The target was protein-L-isoaspartate O-methyltransferase from Carbonactinospora thermoautotrophica, or possibly one domain of it. Its binding site combined an exposed strand edge with an adjoining, largely hydrophobic helical surface. The starting binder was a 69-residue miniprotein. All complexes were modeled, so both the structures and the binding outcomes are predictions, not measurements.

Target sequence: MSEDGTATGRFLPDTVSFMRSRTEGGPTVGSMMRPTYEAKKAGVPGRASALGGDVLGTDSFAWAVQLFMPGVLQVGLTEDGTNGRWLLHPDGSWSCLETYPDGRDPQVFQGGPRRLWDEVETVHAWWAKSDRPALERYGLTVTRSEQRVWLDTPDAPDSWRLHA

Starting binder sequence: DRRRRRERDARRRFRRRNPNGRPEITLPVPRIFELIATVDGRVGVEDNAIERLVGFVQRLLDELDRERR

A model of the two together, with the target as the first chain:
Amino acid sequence: MSEDGTATGRFLPDTVSFMRSRTEGGPTVGSMMRPTYEAKKAGVPGRASALGGDVLGTDSFAWAVQLFMPGVLQVGLTEDGTNGRWLLHPDGSWSCLETYPDGRDPQVFQGGPRRLWDEVETVHAWWAKSDRPALERYGLTVTRSEQRVWLDTPDAPDSWRLHA
Amino acid sequence: DRRRRRERDARRRFRRRNPNGRPEITLPVPRIFELIATVDGRVGVEDNAIERLVGFVQRLLDELDRERR
């Protein structure tokens, strides 16, 4: 099983680990998925994605998404041959990027207070404009009051304050 | 016991970089991935890596504070 050639299989191991870590003290992935799935079934209109379905497989971009979009859970599901990459947030926001075995363009469905895939596309624009920063350019500073990722130097203008 | 030894080695490396003992850790991201791999096993970016890195570094900081008390 290759990392890229079995995206659904790749999602299953990460999904189980992620689900286990989330069930101990907060809403379960299942409880977050039920209203989202019902909204999608009720006919939320889709749109074409500006990004391909494999974009989050690039480590430096996946890192950037986590920096800009803290607390967003990812779930991979396959239904009737259609692969869905779901993004979920406890505030009720959700997105689903669907990719299809027949090669149709990927479609985005999203709802709630935020449009999570729109945010992914915005992060991608930043990442590309910033010359696709590799992981080696990032650092982490932790003190008693602050956790901060920075790009290039600890006092750089590009930095992200993380939750404690 | 191997986990405790690996954690002690990580603390030793931290002390070499922060000789004043102030509770601050600054490390390049790839270095933190290497330290986690030594102690807890490999972590990929797709595994909620930021939370894992922050949690690991916070544990090092907490251990430093405990040793000073």
């Amino acid at each position: 099983m290759s990392e890229d050639g079995t995206a659904t299989g790749r999602f299953l191991p990460d999904t189980v680990s992620f689900m286990r870590s989330r069930t101990e003290g907060g809403p379960t992935v299942g409880s977050m998925m039920r209203p989202t799935y019902e909204a999608k079934k009720a006919g939320v209109p889709g749109r074409a994605s500006a990004l391909g379905g494999d974009v989050l497989g690039t480590d430096s971009f996946a890192w950037a998404v986590q920096l800009f979009m803290p607390g967003v859970l990812q779930v991979g599901l396959t239904e009737d041959g259609t692969n869905g990459r779901w993004l979920l947030h406890p505030d009720g926001s959700w997105s689903c990027l669907e990719t299809y075995p027949d090669g149709r363009d990927p479609q985005v469905f999203q709802g709630g207070p935020r449009r999570l895939w729109d945010e992914v596309e915005t992060v991608h624009a930043w990442w590309a404009k910033s010359d696709r920063p590799a992981l080696e350019r990032y650092g982490l500073t932790v003190t008693r009051s602050e956790q901060r990722v920075w790009l290039d130097t600890p006092d750089a203008p590009d930095s992200w304050r993380l939750h404690a | 016991d191997r986990r405790r030894r690996r954690e002690r080695d990580a603390r030793r490396r931290f002390r070499r970089r922060n000789p004043n003992g102030r509770p601050e850790i600054t490390l390049p991201v790839p270095r933190i991935f290497e330290l986690i791999a030594t102690v807890d096993g490999r972590v990929g970016v797709e595994d909620n890596a930021i939370e894992r890195l922050v949690g690991f570094v916070q544990r090092l900081l907490d251990e430093l504070d405990r040793e000073r008390r």

In the starting model, the binder's strand paired with target Leu140 to Val142, while its second and third helices and the loop between them gathered around target Trp63. Each round made replacements in the best design so far and was compared with it.

The first round made T26W in the binder's strand, where Thr26 hydrogen-bonded to target Thr141 and packed against target Trp150. Our calculations indicated that T26W strongly disfavored complex formation. The variant could not be placed reliably on the target, perhaps because an indole ring was too bulky to fit beside the paired strands.

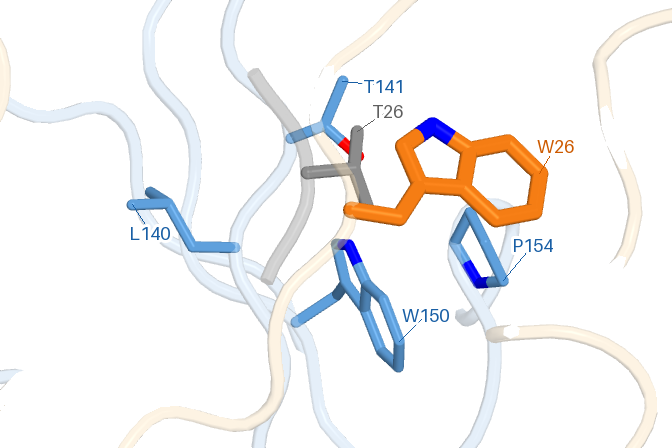
T26W near target Thr141 and Trp150, with the old side chain in gray, the new one in orange and target residues in blue. Only one of the repeated predictions is pictured each time, with dashes for its possible hydrogen bonds; a bond that most other predictions lack is treated as absent in the text.

Round 2 combined V29I, P30R, V54Q and V57F. In the binder's second helix, Val29 touched target Trp63, Tyr138 and Gly139, and Pro30 touched target Leu135 and Glu136. In its third helix, Val54 met target Leu140 and Gln147, and Val57 met target Leu140 and Val142. The set was predicted to make binding much weaker, and no dependable complex emerged. Added bulk or polarity at these packed positions may have been responsible, but no single replacement could be blamed.

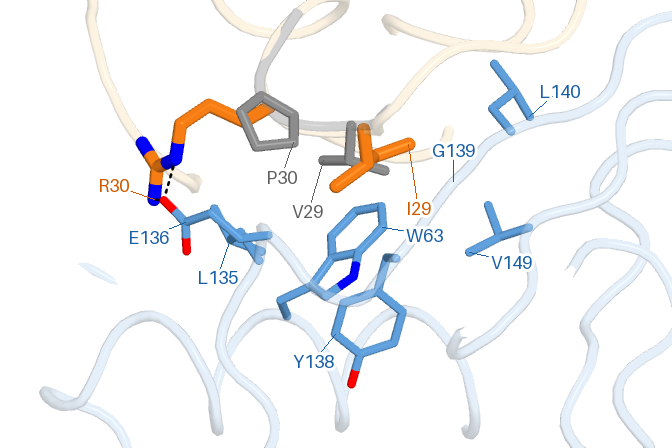
V29I and P30R with target Trp63, Leu135, Glu136 and Tyr138.

Round 3 tested D65E in the third helix, where binder Asp65 formed a salt bridge with target Arg144. According to the structural model, D65E left binding essentially unaffected. Glutamate kept the bridge and also packed against the arginine, suggesting that either acid could reach this flexible partner. Asp65 was retained.

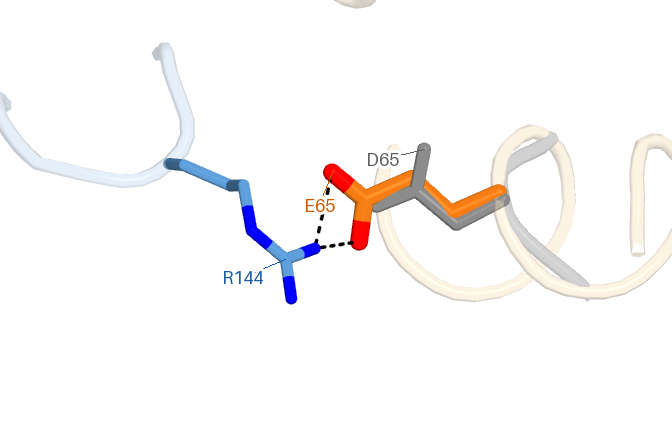
D65E beside target Arg144.

Round 4 introduced R2T, E24S, I50P and L61I. Binder Arg2 had no stable target contact, Glu24 rested on target Thr143, and Leu61 lay against target Val142 and Thr143. Binder Ile50 packed against target Trp63, Gln66, Leu67 and Leu162, with a backbone hydrogen bond to Gln66. The variant's predicted affinity decreased sharply. Its position on the target was uncertain, so the loss could not be traced to particular contacts.

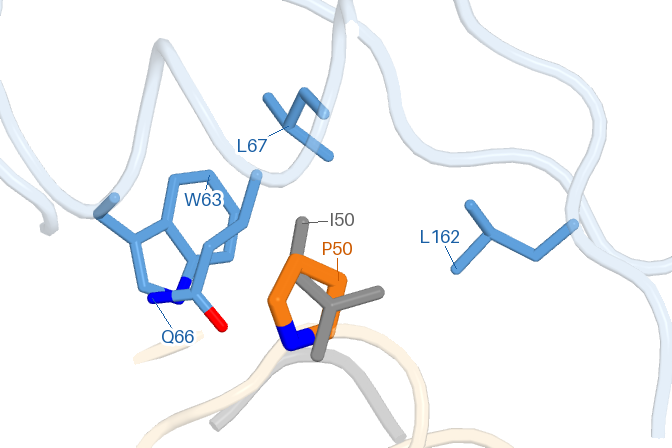
I50P with target Trp63, Gln66, Leu67 and Leu162.

Round 5 made I50P alone, at the same well-packed position near the start of the third helix. This variant was predicted to bind the target worse. Proline still touched target Trp63, Gln66 and Leu67, but lost Leu162 and the hydrogen bond to Gln66, consistent with its shorter reach and lack of a backbone NH. Binder Ala49 also lost its bond to that glutamine, and new contacts elsewhere apparently did not compensate. The decline was smaller than in round 4, implying that the other replacements there had added to it.

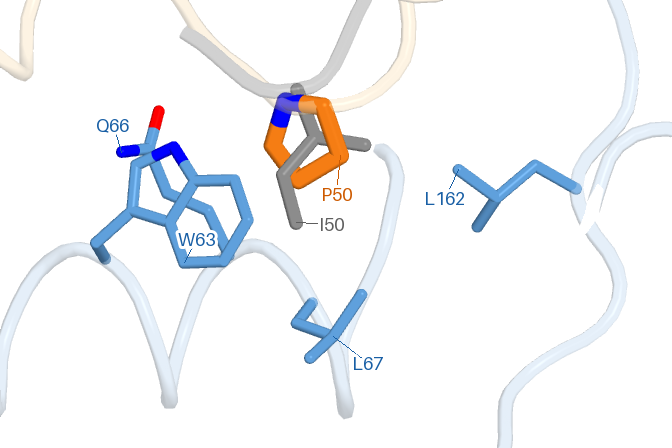
The single replacement I50P among target Trp63, Gln66, Leu67 and Leu162.

Round 6 made L27N in the strand, where binder Leu27 shared a backbone hydrogen bond with target Leu140. The computed call for L27N was that binding fell steeply, and no credible binding geometry was found. Asparagine can make the same backbone bond, but it is polar and a poorer strand former, so it may have unsettled the strand.

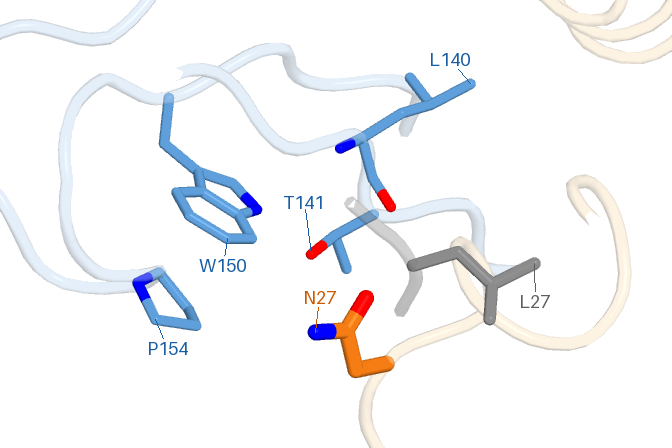
L27N, overlaid on the earlier design's pose, near target Leu140 and Thr141.

Round 7 tested A49S in the third helix. Binder Ala49 packed against target Trp63 and bonded through its backbone to target Gln66. Our calculations indicated that A49S disfavored complex formation. Serine only grazed target Asp14 and Trp63, the bond to Gln66 was gone, and binder Val29 and Pro30 lost some packing. A hydroxyl was probably a poor match for the tryptophan's nonpolar face.

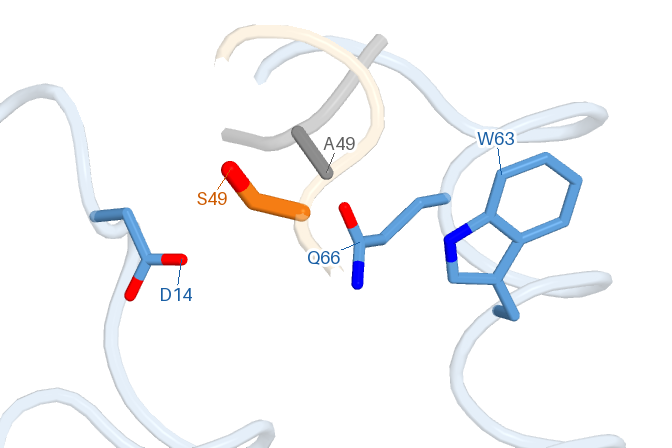
A49S with target Asp14, Trp63 and Gln66.

Round 8 combined E24S, V29I, V54A and D65E, at binder positions that touched target Thr143, Trp63, Leu140 and Arg144, respectively. Together they made predicted binding far weaker, leaving no trustworthy model of the complex. D65E had been neutral alone, which cast suspicion on the others. Alanine at position 54, for example, could have left a gap over target Leu140.

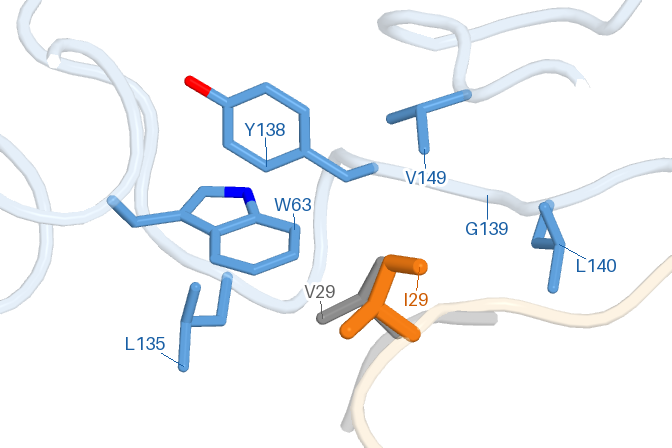
V29I with target Trp63, Tyr138 and Gly139.

Round 9 joined E24S and V29I with P30T and F33A. Binder Glu24 contacted target Thr143, Pro30 covered target Leu135 and Glu136, and both Val29 and Phe33 leaned on target Trp63. According to the structural model, the combination greatly decreased binding. No well-defined interface resulted. Removing the phenyl ring beside target Trp63 was a plausible cause, though it was not tested separately.

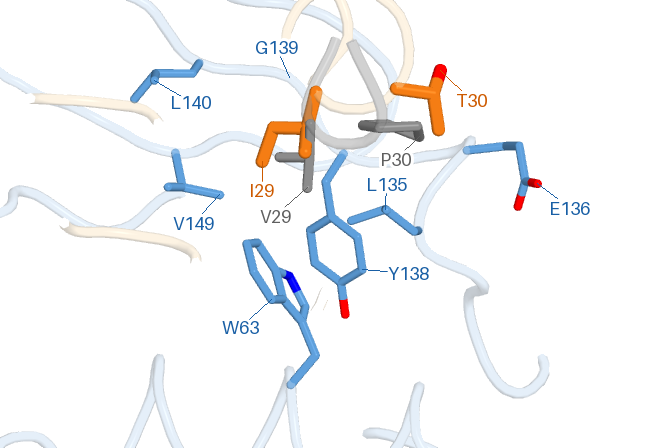
V29I and P30T near target Trp63, Leu135, Glu136 and Tyr138.

Round 10 made I25S in the strand, where binder Ile25 paired through its backbone with target Val142. The variant's computed affinity decreased greatly, and it could not be positioned with confidence. Isoleucine's beta-branched side chain favors an extended backbone, so it may have held the strand in shape for pairing.

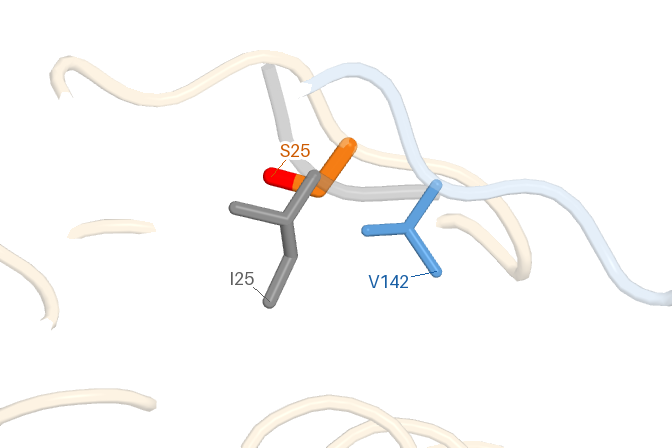
I25S beside target Val142.

Round 11 brought together I25S, P28M, P30S and E46N. Binder Ile25 paired with target Val142, Pro28 lightly brushed target Tyr138 and Gly139, and Pro30 packed against target Leu135 and Glu136. In the loop, binder Glu46 lay near the like charges of target Asp14 and Asp59. The variant was predicted to bind the target much worse, with no reliable placement. I25S alone had done as much, so little could be learned about the other three.

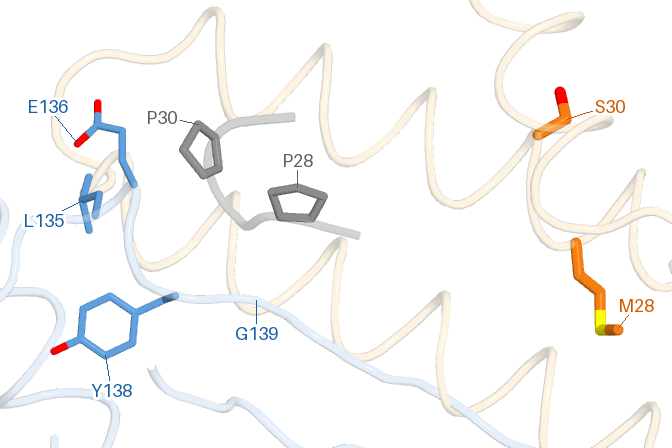
P28M and P30S, overlaid on the earlier design's pose, with target Leu135, Glu136, Tyr138 and Gly139.

Round 12 introduced R4E, V29I, D47N and Q58R. Binder Arg4 made no lasting target contact, and Val29 packed around target Trp63 and bonded to the backbone of target Tyr138. Binder Asp47 in the loop sat near target Asp14, while Gln58 in the third helix scarcely reached target Val142, Thr143 and Gln147. The predicted call was that binding went up, and this variant became the best design so far, carrying all four replacements forward.

Binder Glu4 stayed clear of the target, and Ile29 kept valine's contacts. Binder Asn47 packed against target Leu73 and Gln74 and hydrogen-bonded to the Gln74 backbone. Binder Arg58 bonded to target Gln147 and to the backbone of target Thr143, Arg144 and Glu146. Relief of charge repulsion and arginine's long reach and multiple hydrogen-bond donors were likely contributors, although neither was isolated. V29I was evidently tolerable here, despite its presence in three earlier sets that fared poorly.

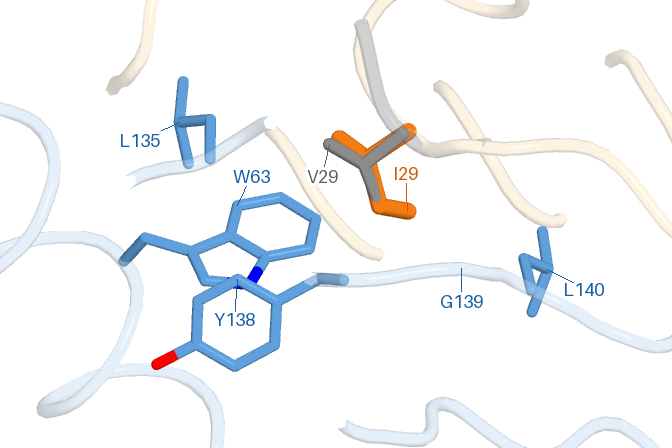
V29I among target Trp63, Leu135, Tyr138, Gly139 and Leu140.

Round 13 combined R22P, L27P, E46D and D65L. Binder Arg22 touched target Arg144 despite their like charges, Leu27 paired with target Leu140, and Asp65 bridged to target Arg144. Binder Glu46 now rested on target Phe11 and made a backbone bond to target Gln66. Our calculations indicated that the set strongly disfavored complex formation, and no convincing arrangement was obtained. Proline could disrupt strand pairing and leucine cannot form a salt bridge, but their shares of the loss were unresolved.

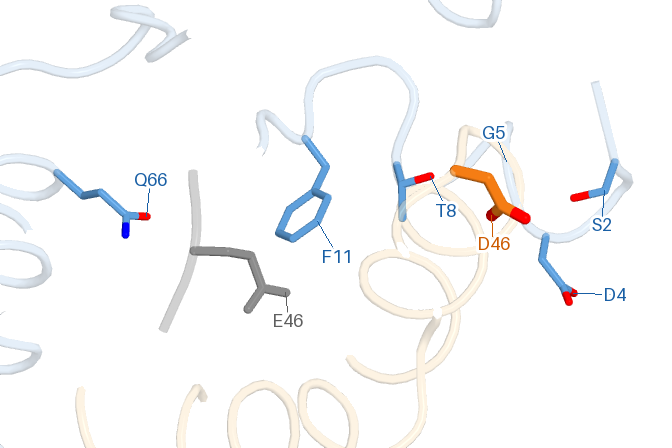
E46D, overlaid on the earlier design's pose, near target Phe11 and Gln66.

Round 14 made R16K, E24Q, E46P and E51R. Binder Arg16 and Glu51 had no persistent target contacts, whereas Glu24 touched target Thr143 and Glu46 met target Phe11 and Gln66. These replacements were predicted to make binding much weaker. Binder Gln24 kept its contact, and Pro46 kept the bond to target Gln66 but lost Phe11. The binder also shifted, with Val54 leaving target Leu140 and Gln147, Arg58 losing its bond to target Thr143, and Arg68 approaching the like charge of target Arg144. This displacement may explain the decline, though which replacement drove it was unclear.

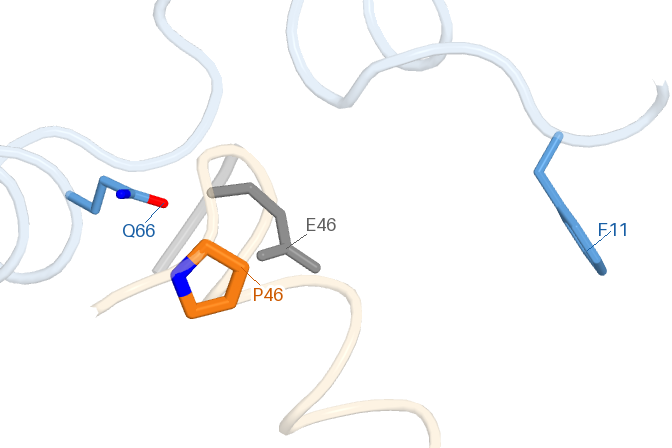
E46P with target Phe11 and Gln66.

Round 15 tested I25L at the binder strand position paired with target Val142. According to the structural model, I25L greatly decreased binding. The backbone hydrogen bond survived, so the contacts did not explain the result. Since serine had also fared badly, the position may require isoleucine's branched shape, with hydrophobicity alone being insufficient.

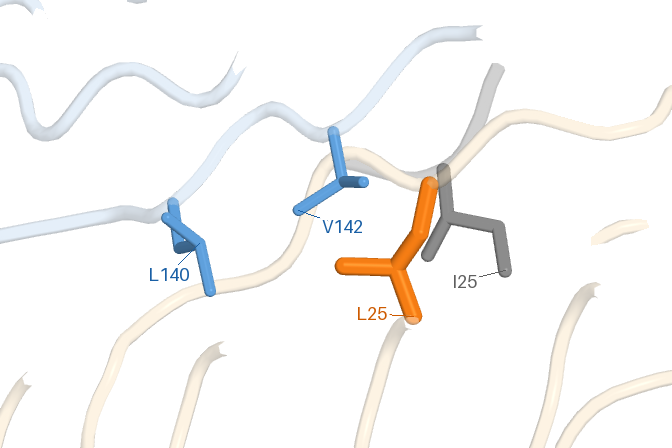
I25L near target Leu140 and Val142.

Round 16 made A49V. In the best design so far, binder Ala49 engaged the target only through its backbone bond to Gln66. The variant's predicted affinity increased, and A49V was carried forward. Valine kept that bond and packed against target Trp63. Taken with the serine result, this suggested that the tryptophan favored a nonpolar neighbor large enough to reach it.

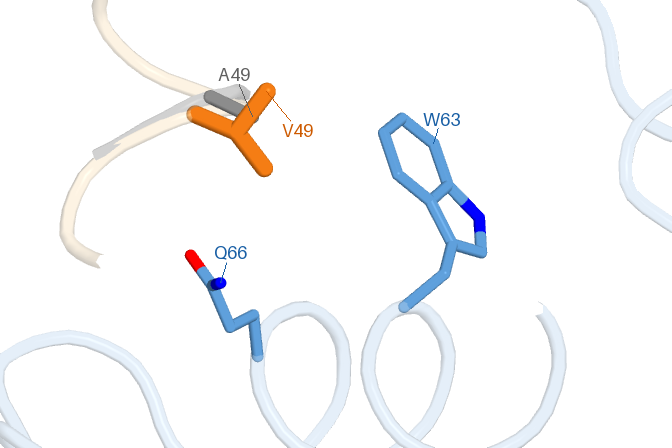
A49V with target Trp63 and Gln66.

Round 17 tested T26I, where binder Thr26 hydrogen-bonded to target Thr141 and touched target Trp150. The variant was expected to bind the target about as well, and Thr26 was kept. Isoleucine gave up the hydrogen bond but packed against both residues. Considered alongside T26W, this implied that a compact, beta-branched shape mattered more than the hydroxyl.

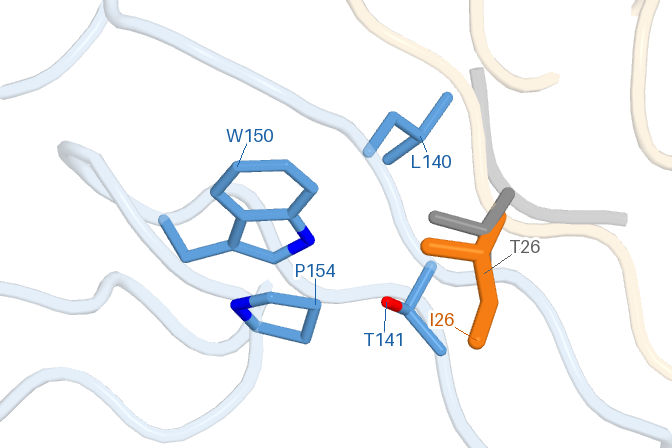
T26I near target Thr141 and Trp150.

Round 18 made E63A in the third helix, where binder Glu63 had no regular contact with the target. The computed call was that binding stayed flat, and the replacement was not adopted. Alanine made no steady contact either, as might be expected of a helix-compatible residue away from the interface.

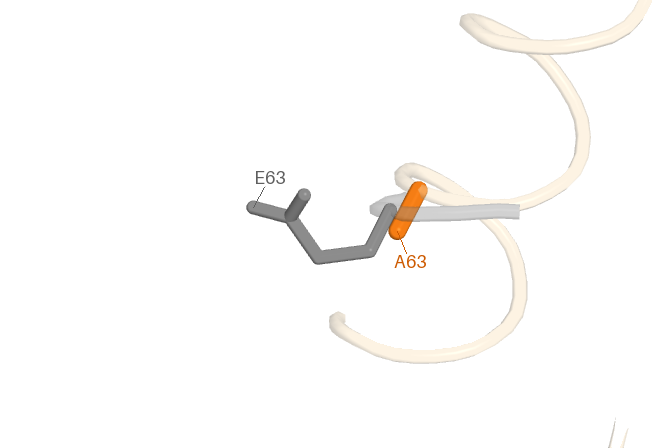
E63A, with no target residue near enough to be drawn.

Round 19 made V57W in the third helix, where binder Val57 packed against target Leu140 and Val142. Our calculations indicated that V57W strongly disfavored complex formation. The model settled on no clear binding mode. The space probably could not hold a large ring, which would also fit the outcome of the set containing V57F.

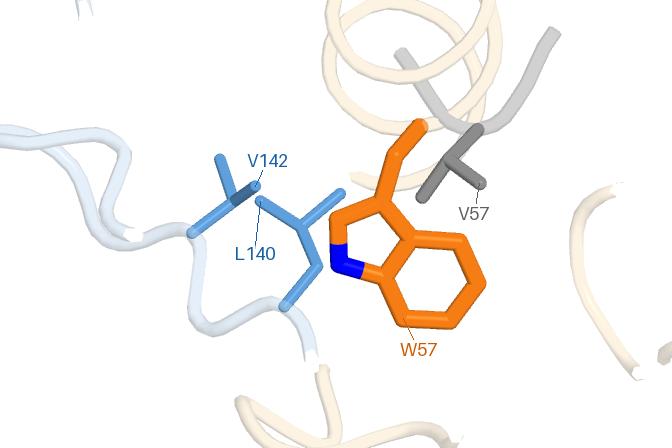
V57W with target Leu140 and Val142.

The best design overall came from round 16 and carried R4E, V29I, D47N, A49V and Q58R. It was predicted to bind far better than the starting design, with a confidently modeled interface.

Final binder sequence: DRRERRERDARRRFRRRNPNGRPEITLPIPRIFELIATVDGRVGVENNVIERLVGFVRRLLDELDRERR

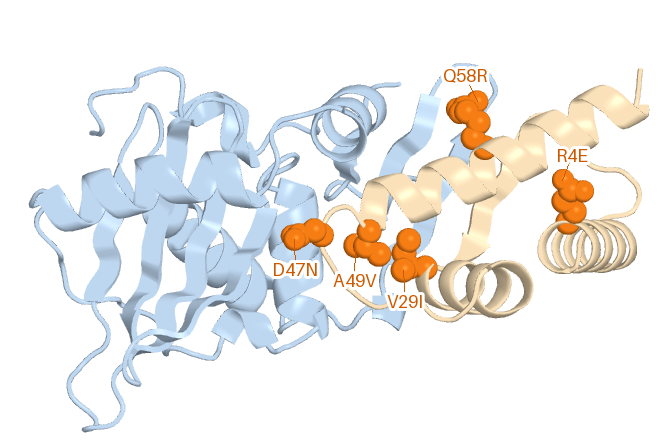
The final complex, with the target in pale blue, the binder in pale orange and side chains that differ from the start as orange spheres.

The predictions favored a binder with an intact strand along target Leu140 to Val142, using isoleucine at binder position 25, threonine or isoleucine at 26 and leucine at 27. They also favored nonpolar cover for target Trp63, supplied by binder Ile29, Phe33, Val45, Val49, Ile50 and Leu53, with the backbone around positions 46 to 49 bonding to target Gln66. Binder Val54, Val57 and Leu61 provided aliphatic packing along target Leu140 to Thr143.

At the rim, the preferred design had a neutral asparagine at binder position 47 and an arginine at 58 reaching the target backbone, although these were only tested together with other replacements. Either acid at 65 paired with target Arg144. The models argued against tryptophan at binder positions 26 and 57, serine or leucine at 25, asparagine at 27, serine at 49 and proline at 50.